# Shaping a minibinder for an Asp23/Gls24 family protein

Our target is an Asp23/Gls24 family envelope stress response protein from the Terrabacteria group, possibly just one domain of it. The site combines an exposed strand, a neighboring helix, and loops bearing hydrophobic side chains.

Target sequence: MGEEILLEGLGVAPSVLETIATLAAEGVEGVAAVSSRPVAGLVGKQSSRGVSVEVGDGGALSVAVHVTVLYGKPLRQVAEDVKAAIADAMRAQTGHEVGAVDVFIDGIVFPEQ

Our 81-residue starting binder: MSKKLTEKQVDAVLLMMAELLDDGTHINKSSFRDSVHRFMEEGKIKEFLKFMKKELKELKKENSPQIKNYLKIIDEFLKEA

In silico complex, binder last:
């Protein structure tokens, strides 16, 4: 029974929401990576390092995402695009509104060596 | 001859990066400091400073005296690098 706690009213596991947000962020031009995600291993603390999703009052989602950005792309634009992509994906795939997205830029990666 | 920023200059870079961003967008300072050090080790610090200058110029359209000061600081770092 490896199920995670379901968000009330959705019937959706938190890990599904985290996956939706991760894939949305990874699809944004200029995002090199969403930071590390928990993998099959059991990691006692801080198991979700790249994305967290919480439900606030009224059912609106609050999302925090950690990204590495490709060099050369405007940081503000990339962050805005990530926020929009996550909000659109959550609405389209879960029907829930996103009240806030916090984007953490962990670094910049230069393309190629 | 590759020049490296001092730790005080790295601190200034991180501060300027944090001020580029709007509410809800943040710099993870410890991780980003590692990126700045990587840029210096790989000989990419000039490219990064020019990138920062471009980003600050986008904000200069808001006519902030603080952004103008940051651009001067970046130009001084570029002369040393």
């Amino acid at each position: 029974m490896g199920e995670e706690i379901l968000l009330e009213g959705l019937g959706v596991a938190p890990s599904v929401l985290e996956t939706i947000a991760t894939l949305a962020a990874e699809g944004v031009e200029g995002v090199a990576a969403v930071s590390s995600r928990p993998v099959a291993g059991l990691v006692g603390k801080q198991s979700s390092r790249g994305v967290s999703v919480e439900v606030g009052d009224g059912g609106a989602l609050s999302v925090a995402v950690h990204v590495t950005v490709l060099y050369g792309k405007p940081l503000r634009q990339v962050a805005e695009d990530v926020k929009a992509a996550i909000a659109d994906a959550m609405r389209a795939q879960t029907g829930h509104e996103v009240g806030a997205v916090d984007v953490f830029i962990d670094g910049i990666v230069f393309p190629e060596q | 001859m590759s020049k490296k920023l001092t730790e005080k200059q790295v601190d200034a870079v991180l501060l300027m990066m944090a001020e580029l961003l709007d509410d809800g967008t943040h710099i993870n300072k410890s991780s980003f400091r590692d990126s700045v050090h990587r840029f210096m080790e790989e000989g990419k610090i000039k490219e990064f400073l020019k990138f920062m200058k471009k980003e600050l110029k986008e904000l200069k359209k808001e006519n902030s005296p603080q952004i103008k000061n940051y651009l001067k600081i970046i130009d001084e770092f570029l002369k040393e690098a």

Nobody has measured binding here; every structure and effect comes from computational prediction. Each mutant carries two swaps in the binder and is compared with the reference, the best design so far.

## Asp22 to Gly, Thr25 to Ala

We begin with Asp22, which forms a salt bridge with target Arg76, and Thr25, which packs against target Ala79 and Ile105 and hydrogen-bonds to Lys83. This mutant is inferior by the score. Both smaller residues only graze the target, so the lost polar bonds and packing are the likely cost.

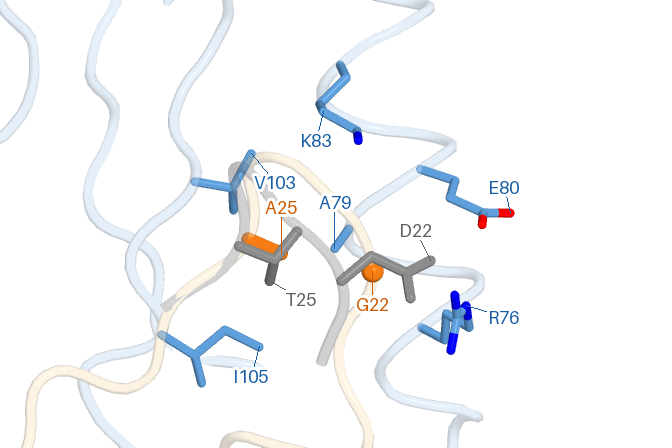
Asp22 to Gly and Thr25 to Ala near target Arg76, Ala79 and Lys83, with old side chains gray, new ones orange and target residues blue. Only one of the repeated predictions is pictured each time, with dashes for its possible hydrogen bonds; a bond that most other predictions lack is treated as absent in the text.

## Glu47 to Lys, Ala81 to Val

Glu47 hydrogen-bonds through its backbone to target Tyr71, while binder Ala81 makes no lasting contact. These swaps are predicted to stabilize the complex, and both enter the reference. Lys47 keeps the bond and lies against target Tyr71 and Phe110, plausibly using its long hydrocarbon stem. Val81 stays off the interface, so lysine is the likelier contributor, though it is never tested alone.

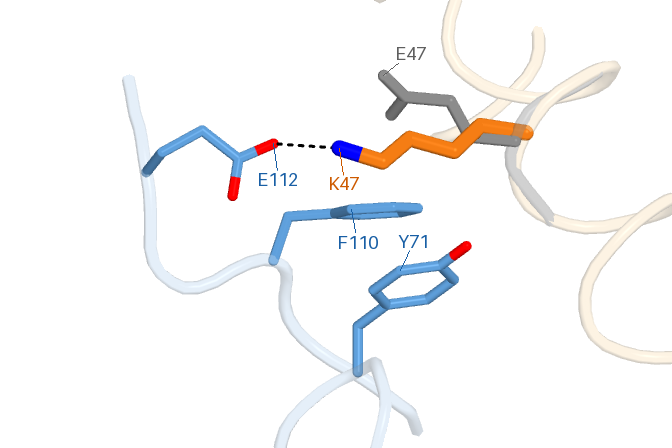
Glu47 to Lys beside target Tyr71, Phe110 and Glu112.

## Phe32 to His, Phe39 to Ala

Phe32 covers target Ile105 through Ile108, and Phe39 rests on target Ile108 and Phe110. By the score, the mutant is far inferior. No reliable binding geometry emerges, perhaps because a polar ring and a methyl group cannot cover this greasy surface.

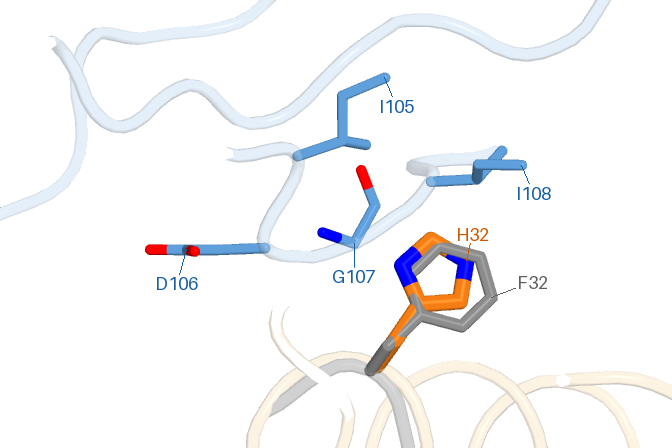
Phe32 to His beside target Ile105 through Ile108.

## Lys47 to Pro, Phe51 to Trp

Lys47 lies on target Tyr71 and Phe110, and Phe51 on target Tyr71, Gly72 and Leu75. The score is essentially unchanged, and we keep the reference. Proline retains the backbone bond but stops packing on Tyr71, while tryptophan meets the same partners as phenylalanine. Both may be harmless, or their effects may cancel.

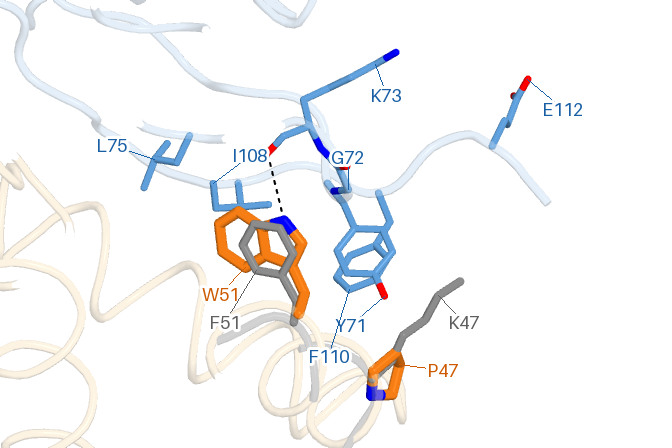
Lys47 to Pro and Phe51 to Trp near target Tyr71, Leu75 and Phe110.

## Gly24 to Ile, Phe48 to Ile

Gly24 pairs backbone to backbone with target Val103, and Phe48 brushes target Tyr71, Ile108 and Phe110. The prediction is a strongly destabilized complex. Ile48 packs more closely, but Ile24 abandons Val103 for the target helix at Arg76, Glu80 and Lys83. A branched side chain probably distorts the turn into the binder's strand.

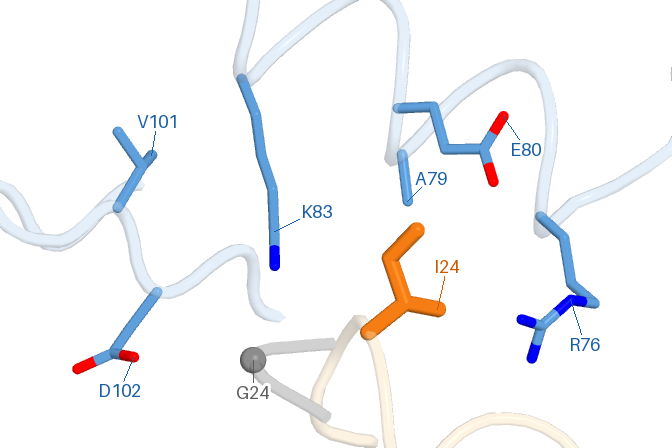
Gly24 to Ile near target Arg76, Glu80 and Lys83.

## Met17 to Val, Glu55 to Val

Met17 lightly contacts target Leu75 and Ile108. Glu55 packs on target Pro74 and hydrogen-bonds to the Leu75 backbone. This mutant proves far inferior by the score. Val17 only grazes Leu75, and Val55 loses contact. Valine is short and a poor helix former, so both reach and fold may suffer.

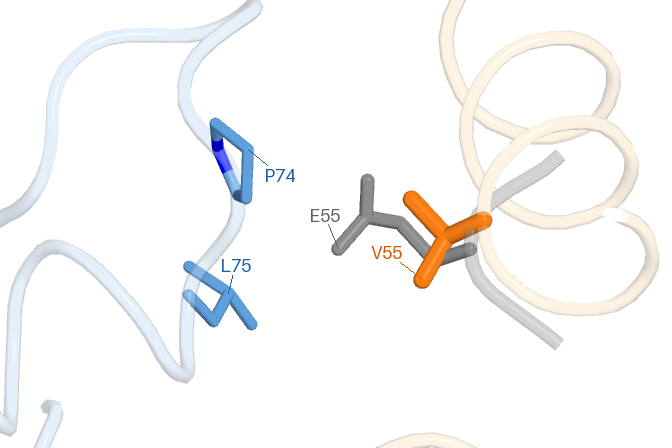
Glu55 to Val beside target Pro74 and Leu75.

## Asn28 to Gly, Glu55 to Lys

Asn28 bonds to the backbone of target Ile105 and also to Asp106, while Glu55 meets target Pro74 and Leu75. Together the swaps are predicted to destabilize the complex severely. The binder's placement becomes uncertain. Glycine may loosen the end of the strand, and lysine's side chain cannot accept a hydrogen bond.

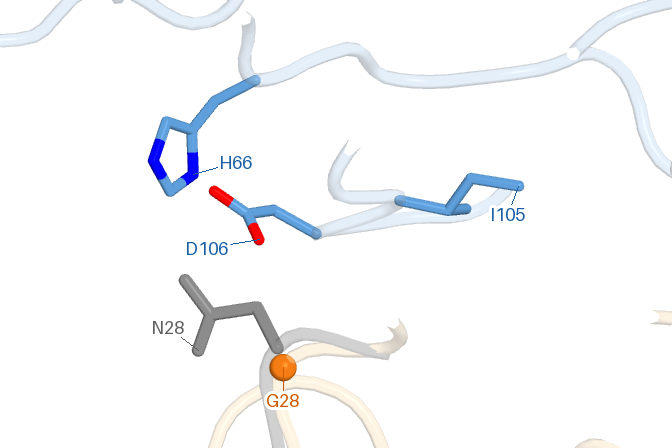
Asn28 to Gly near target His66, Ile105 and Asp106.

## Asp23 to Glu, Ser31 to Thr

The Asp23 backbone bonds to target Lys83, and Ser31 sits against target Asp106, bonding to its backbone. The result is greatly inferior by the score, with no dependable model of the complex. Each swap adds just one carbon, suggesting tight geometry at one position or both.

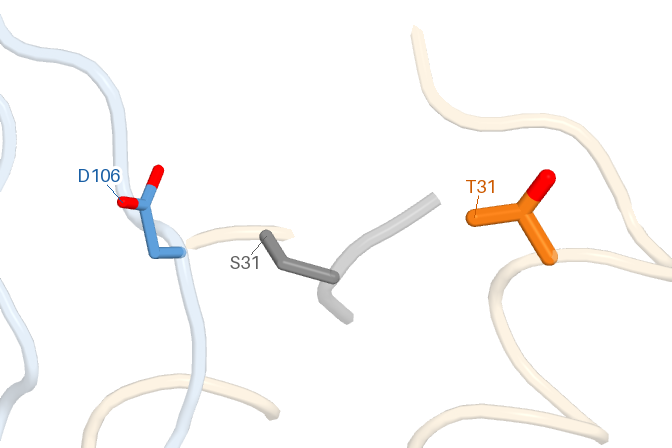
Ser31 to Thr beside target Asp106, laid onto the earlier design's pose.

## Glu55 to Lys, Leu59 to Pro

Glu55 contacts target Pro74 and Leu75, and Leu59 leans on target Arg76. We see a large predicted destabilization and no trustworthy arrangement. Lysine brings positive charge toward target Lys73 and Arg76, and proline may disturb the backbone, but we cannot separate the two.

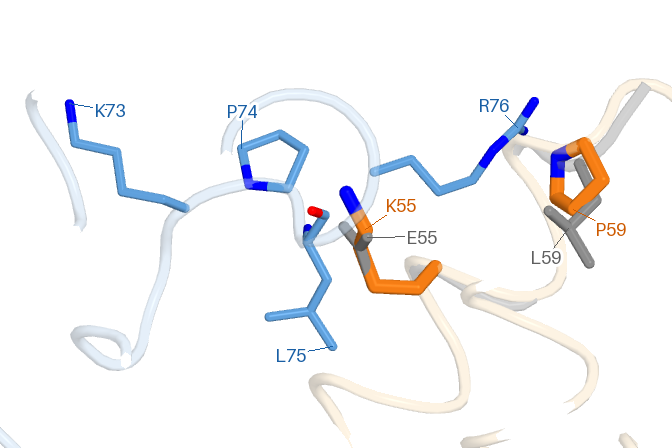
Glu55 to Lys and Leu59 to Pro near target Lys73 through Arg76, laid onto the earlier design's pose.

## Met17 to Glu, Thr25 to Tyr

Met17 skims target Leu75 and Ile108, while Thr25 rests on target Ala79 and Ile105 and bonds to Lys83. The score marks this mutant as far inferior. Tyr25 spreads along the target helix, giving up Ile105 and the Lys83 bond. Glu17 grazes Leu75, putting charge beside a hydrophobic surface. Both look like chemical mismatches.

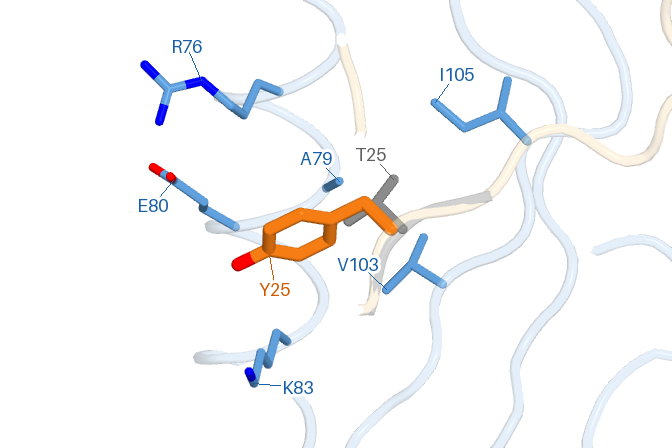
Thr25 to Tyr near target Ala79, Glu80, Lys83 and Val103.

## Phe51 to Ile, Glu55 to Val

These helix neighbors together span target Tyr71, Gly72, Pro74 and Leu75. Swapping them is predicted to destabilize the complex sharply. No clear docking remains; two branched side chains may both strain the helix and leave the target loop uncovered.

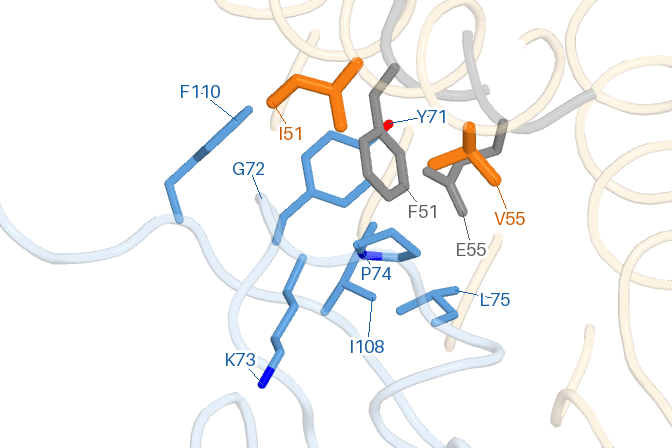
Phe51 to Ile and Glu55 to Val near target Tyr71 through Leu75.

## Ile27 to Leu, Phe32 to Tyr

Ile27 just reaches target Ile105. Phe32 covers target Ile105 through Ile108 and makes a backbone bond with Asp106. This pair is far inferior by the score. Leu27 behaves much like isoleucine, and Tyr32 keeps the packing but loses the bond. As with histidine, a polar group on this ring may be unwelcome, although the contacts hardly explain so large a drop.

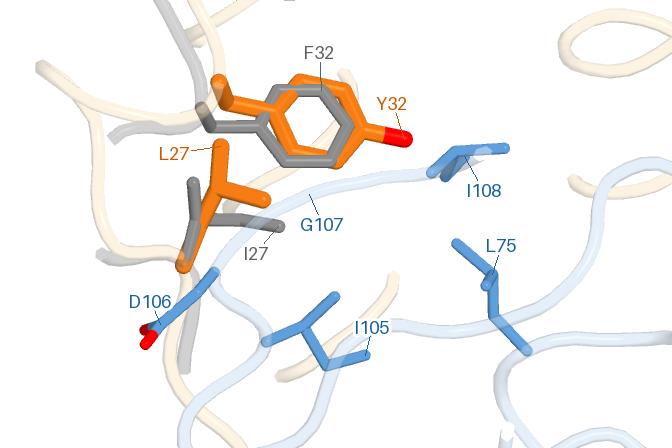
Ile27 to Leu and Phe32 to Tyr near target Leu75, Ile105 and Ile108.

## Ser35 to Arg, Phe51 to Asn

Ser35 sits lightly against target Asp106 through Ile108, and Phe51 covers target Tyr71, Gly72 and Leu75. Heavy destabilization is predicted, and the binder finds no convincing position. Arginine may be too bulky, while asparagine removes a broad hydrophobic face.

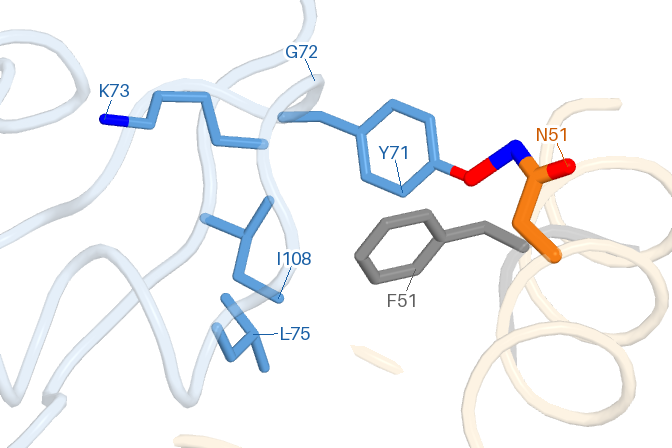
Phe51 to Asn near target Tyr71, Leu75 and Ile108.

## Leu21 to Val, Phe51 to Trp

Leu21 packs on target Ile105, and Phe51 on target Tyr71, Gly72 and Leu75. The mutant is superior by the score and becomes the reference, carrying both swaps forward. Val21 shifts to target Leu75, and Trp51 adds target Ile108, while binder Glu55 and Leu59 loosen their hold. Tryptophan brought no net gain alongside Pro47, so the benefit may depend on its companions, perhaps with valine making room.

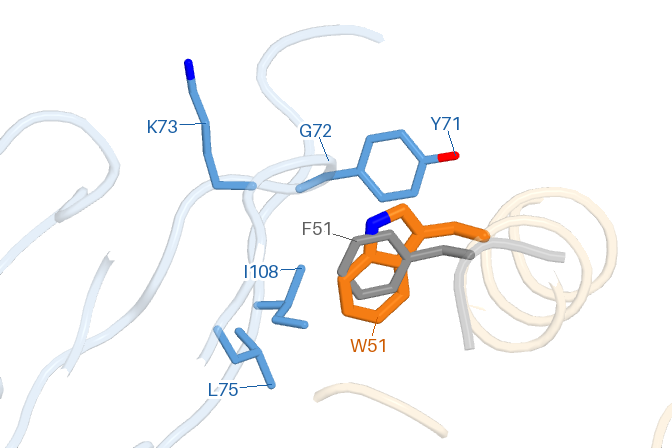
Phe51 to Trp near target Tyr71, Gly72, Leu75 and Ile108.

## Leu20 to Ile, Ser35 to Asp

Leu20 grazes target Leu75 and Arg76, and Ser35 now bonds to the backbone of target Ile108. These swaps are predicted to destabilize the complex. Ile20 gains contact and Asp35 keeps the bond, but binder Phe32 loses its backbone bond to target Asp106. The added negative charge near that aspartate could be responsible.

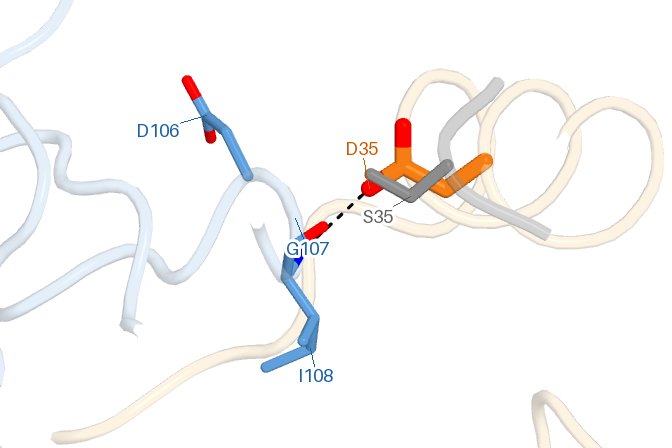
Ser35 to Asp beside target Asp106, Gly107 and Ile108.

## His26 to Tyr, Glu55 to Asn

His26 pairs with the backbone of target Val103 and Ile105, packs on Phe104 and hydrogen-bonds to Asp102. Glu55 now only brushes target Pro74. By the score, the mutant is inferior. Tyr26 preserves the pairing but loses the Asp102 bond, a plausible cause, since Asn55 has the same faint contact as glutamate.

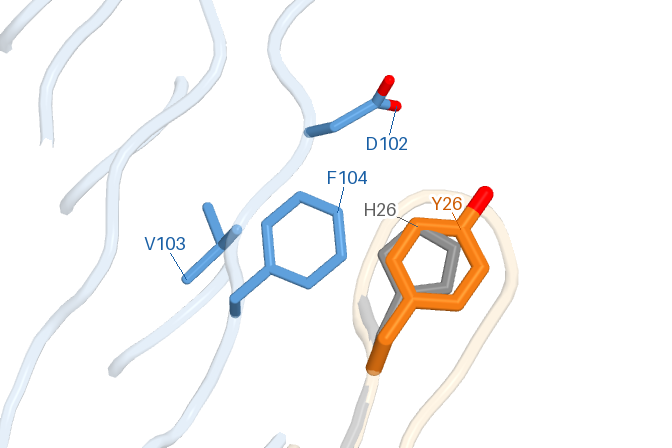
His26 to Tyr beside target Asp102, Val103 and Phe104.

## What this target wants

The best design carries Leu21 to Val, Glu47 to Lys, Phe51 to Trp and Ala81 to Val. It is far superior to the start by the score, with a confidently predicted interface.

Final sequence: MSKKLTEKQVDAVLLMMAELVDDGTHINKSSFRDSVHRFMEEGKIKKFLKWMKKELKELKKENSPQIKNYLKIIDEFLKEV

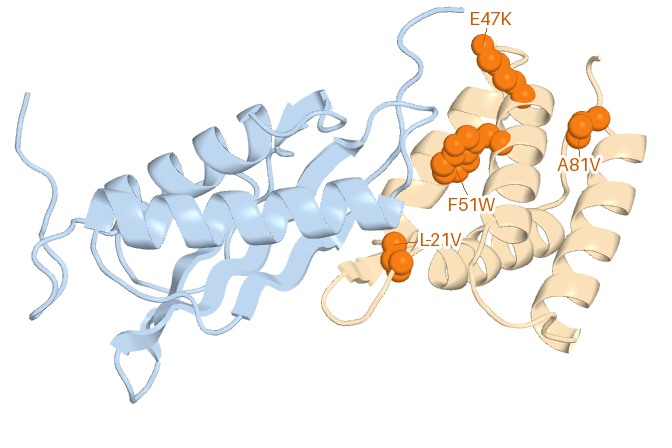
The final complex, with the target pale blue, the binder pale orange and changed side chains as orange spheres.

The predictions favor a binder that extends the target's sheet, pairing positions 24, 26 and 28 with target Val103 and Ile105. That stretch seems to want glycine at 24, a compact hydroxyl-bearing residue at 25, and hydrogen-bonding side chains at 26 and 28 for target Asp102 and Asp106. Binder Asp22 adds a salt bridge to target Arg76.

They also favor hydrophobic cover for target Tyr71, Leu75, Ile108 and Phe110: phenylalanines at binder 32 and 39, a large aromatic at 51, valine at 21 and lysine's stem at 47. Small serines suit 31 and 35, and every mutant replacing Glu55 fares worse, despite its faint final contact.

Since all swaps come in pairs, these assignments remain inferences. The predictions argue against bulk at binder 24 and 25, polar rings at 32, charge at 35, and smaller side chains at 51.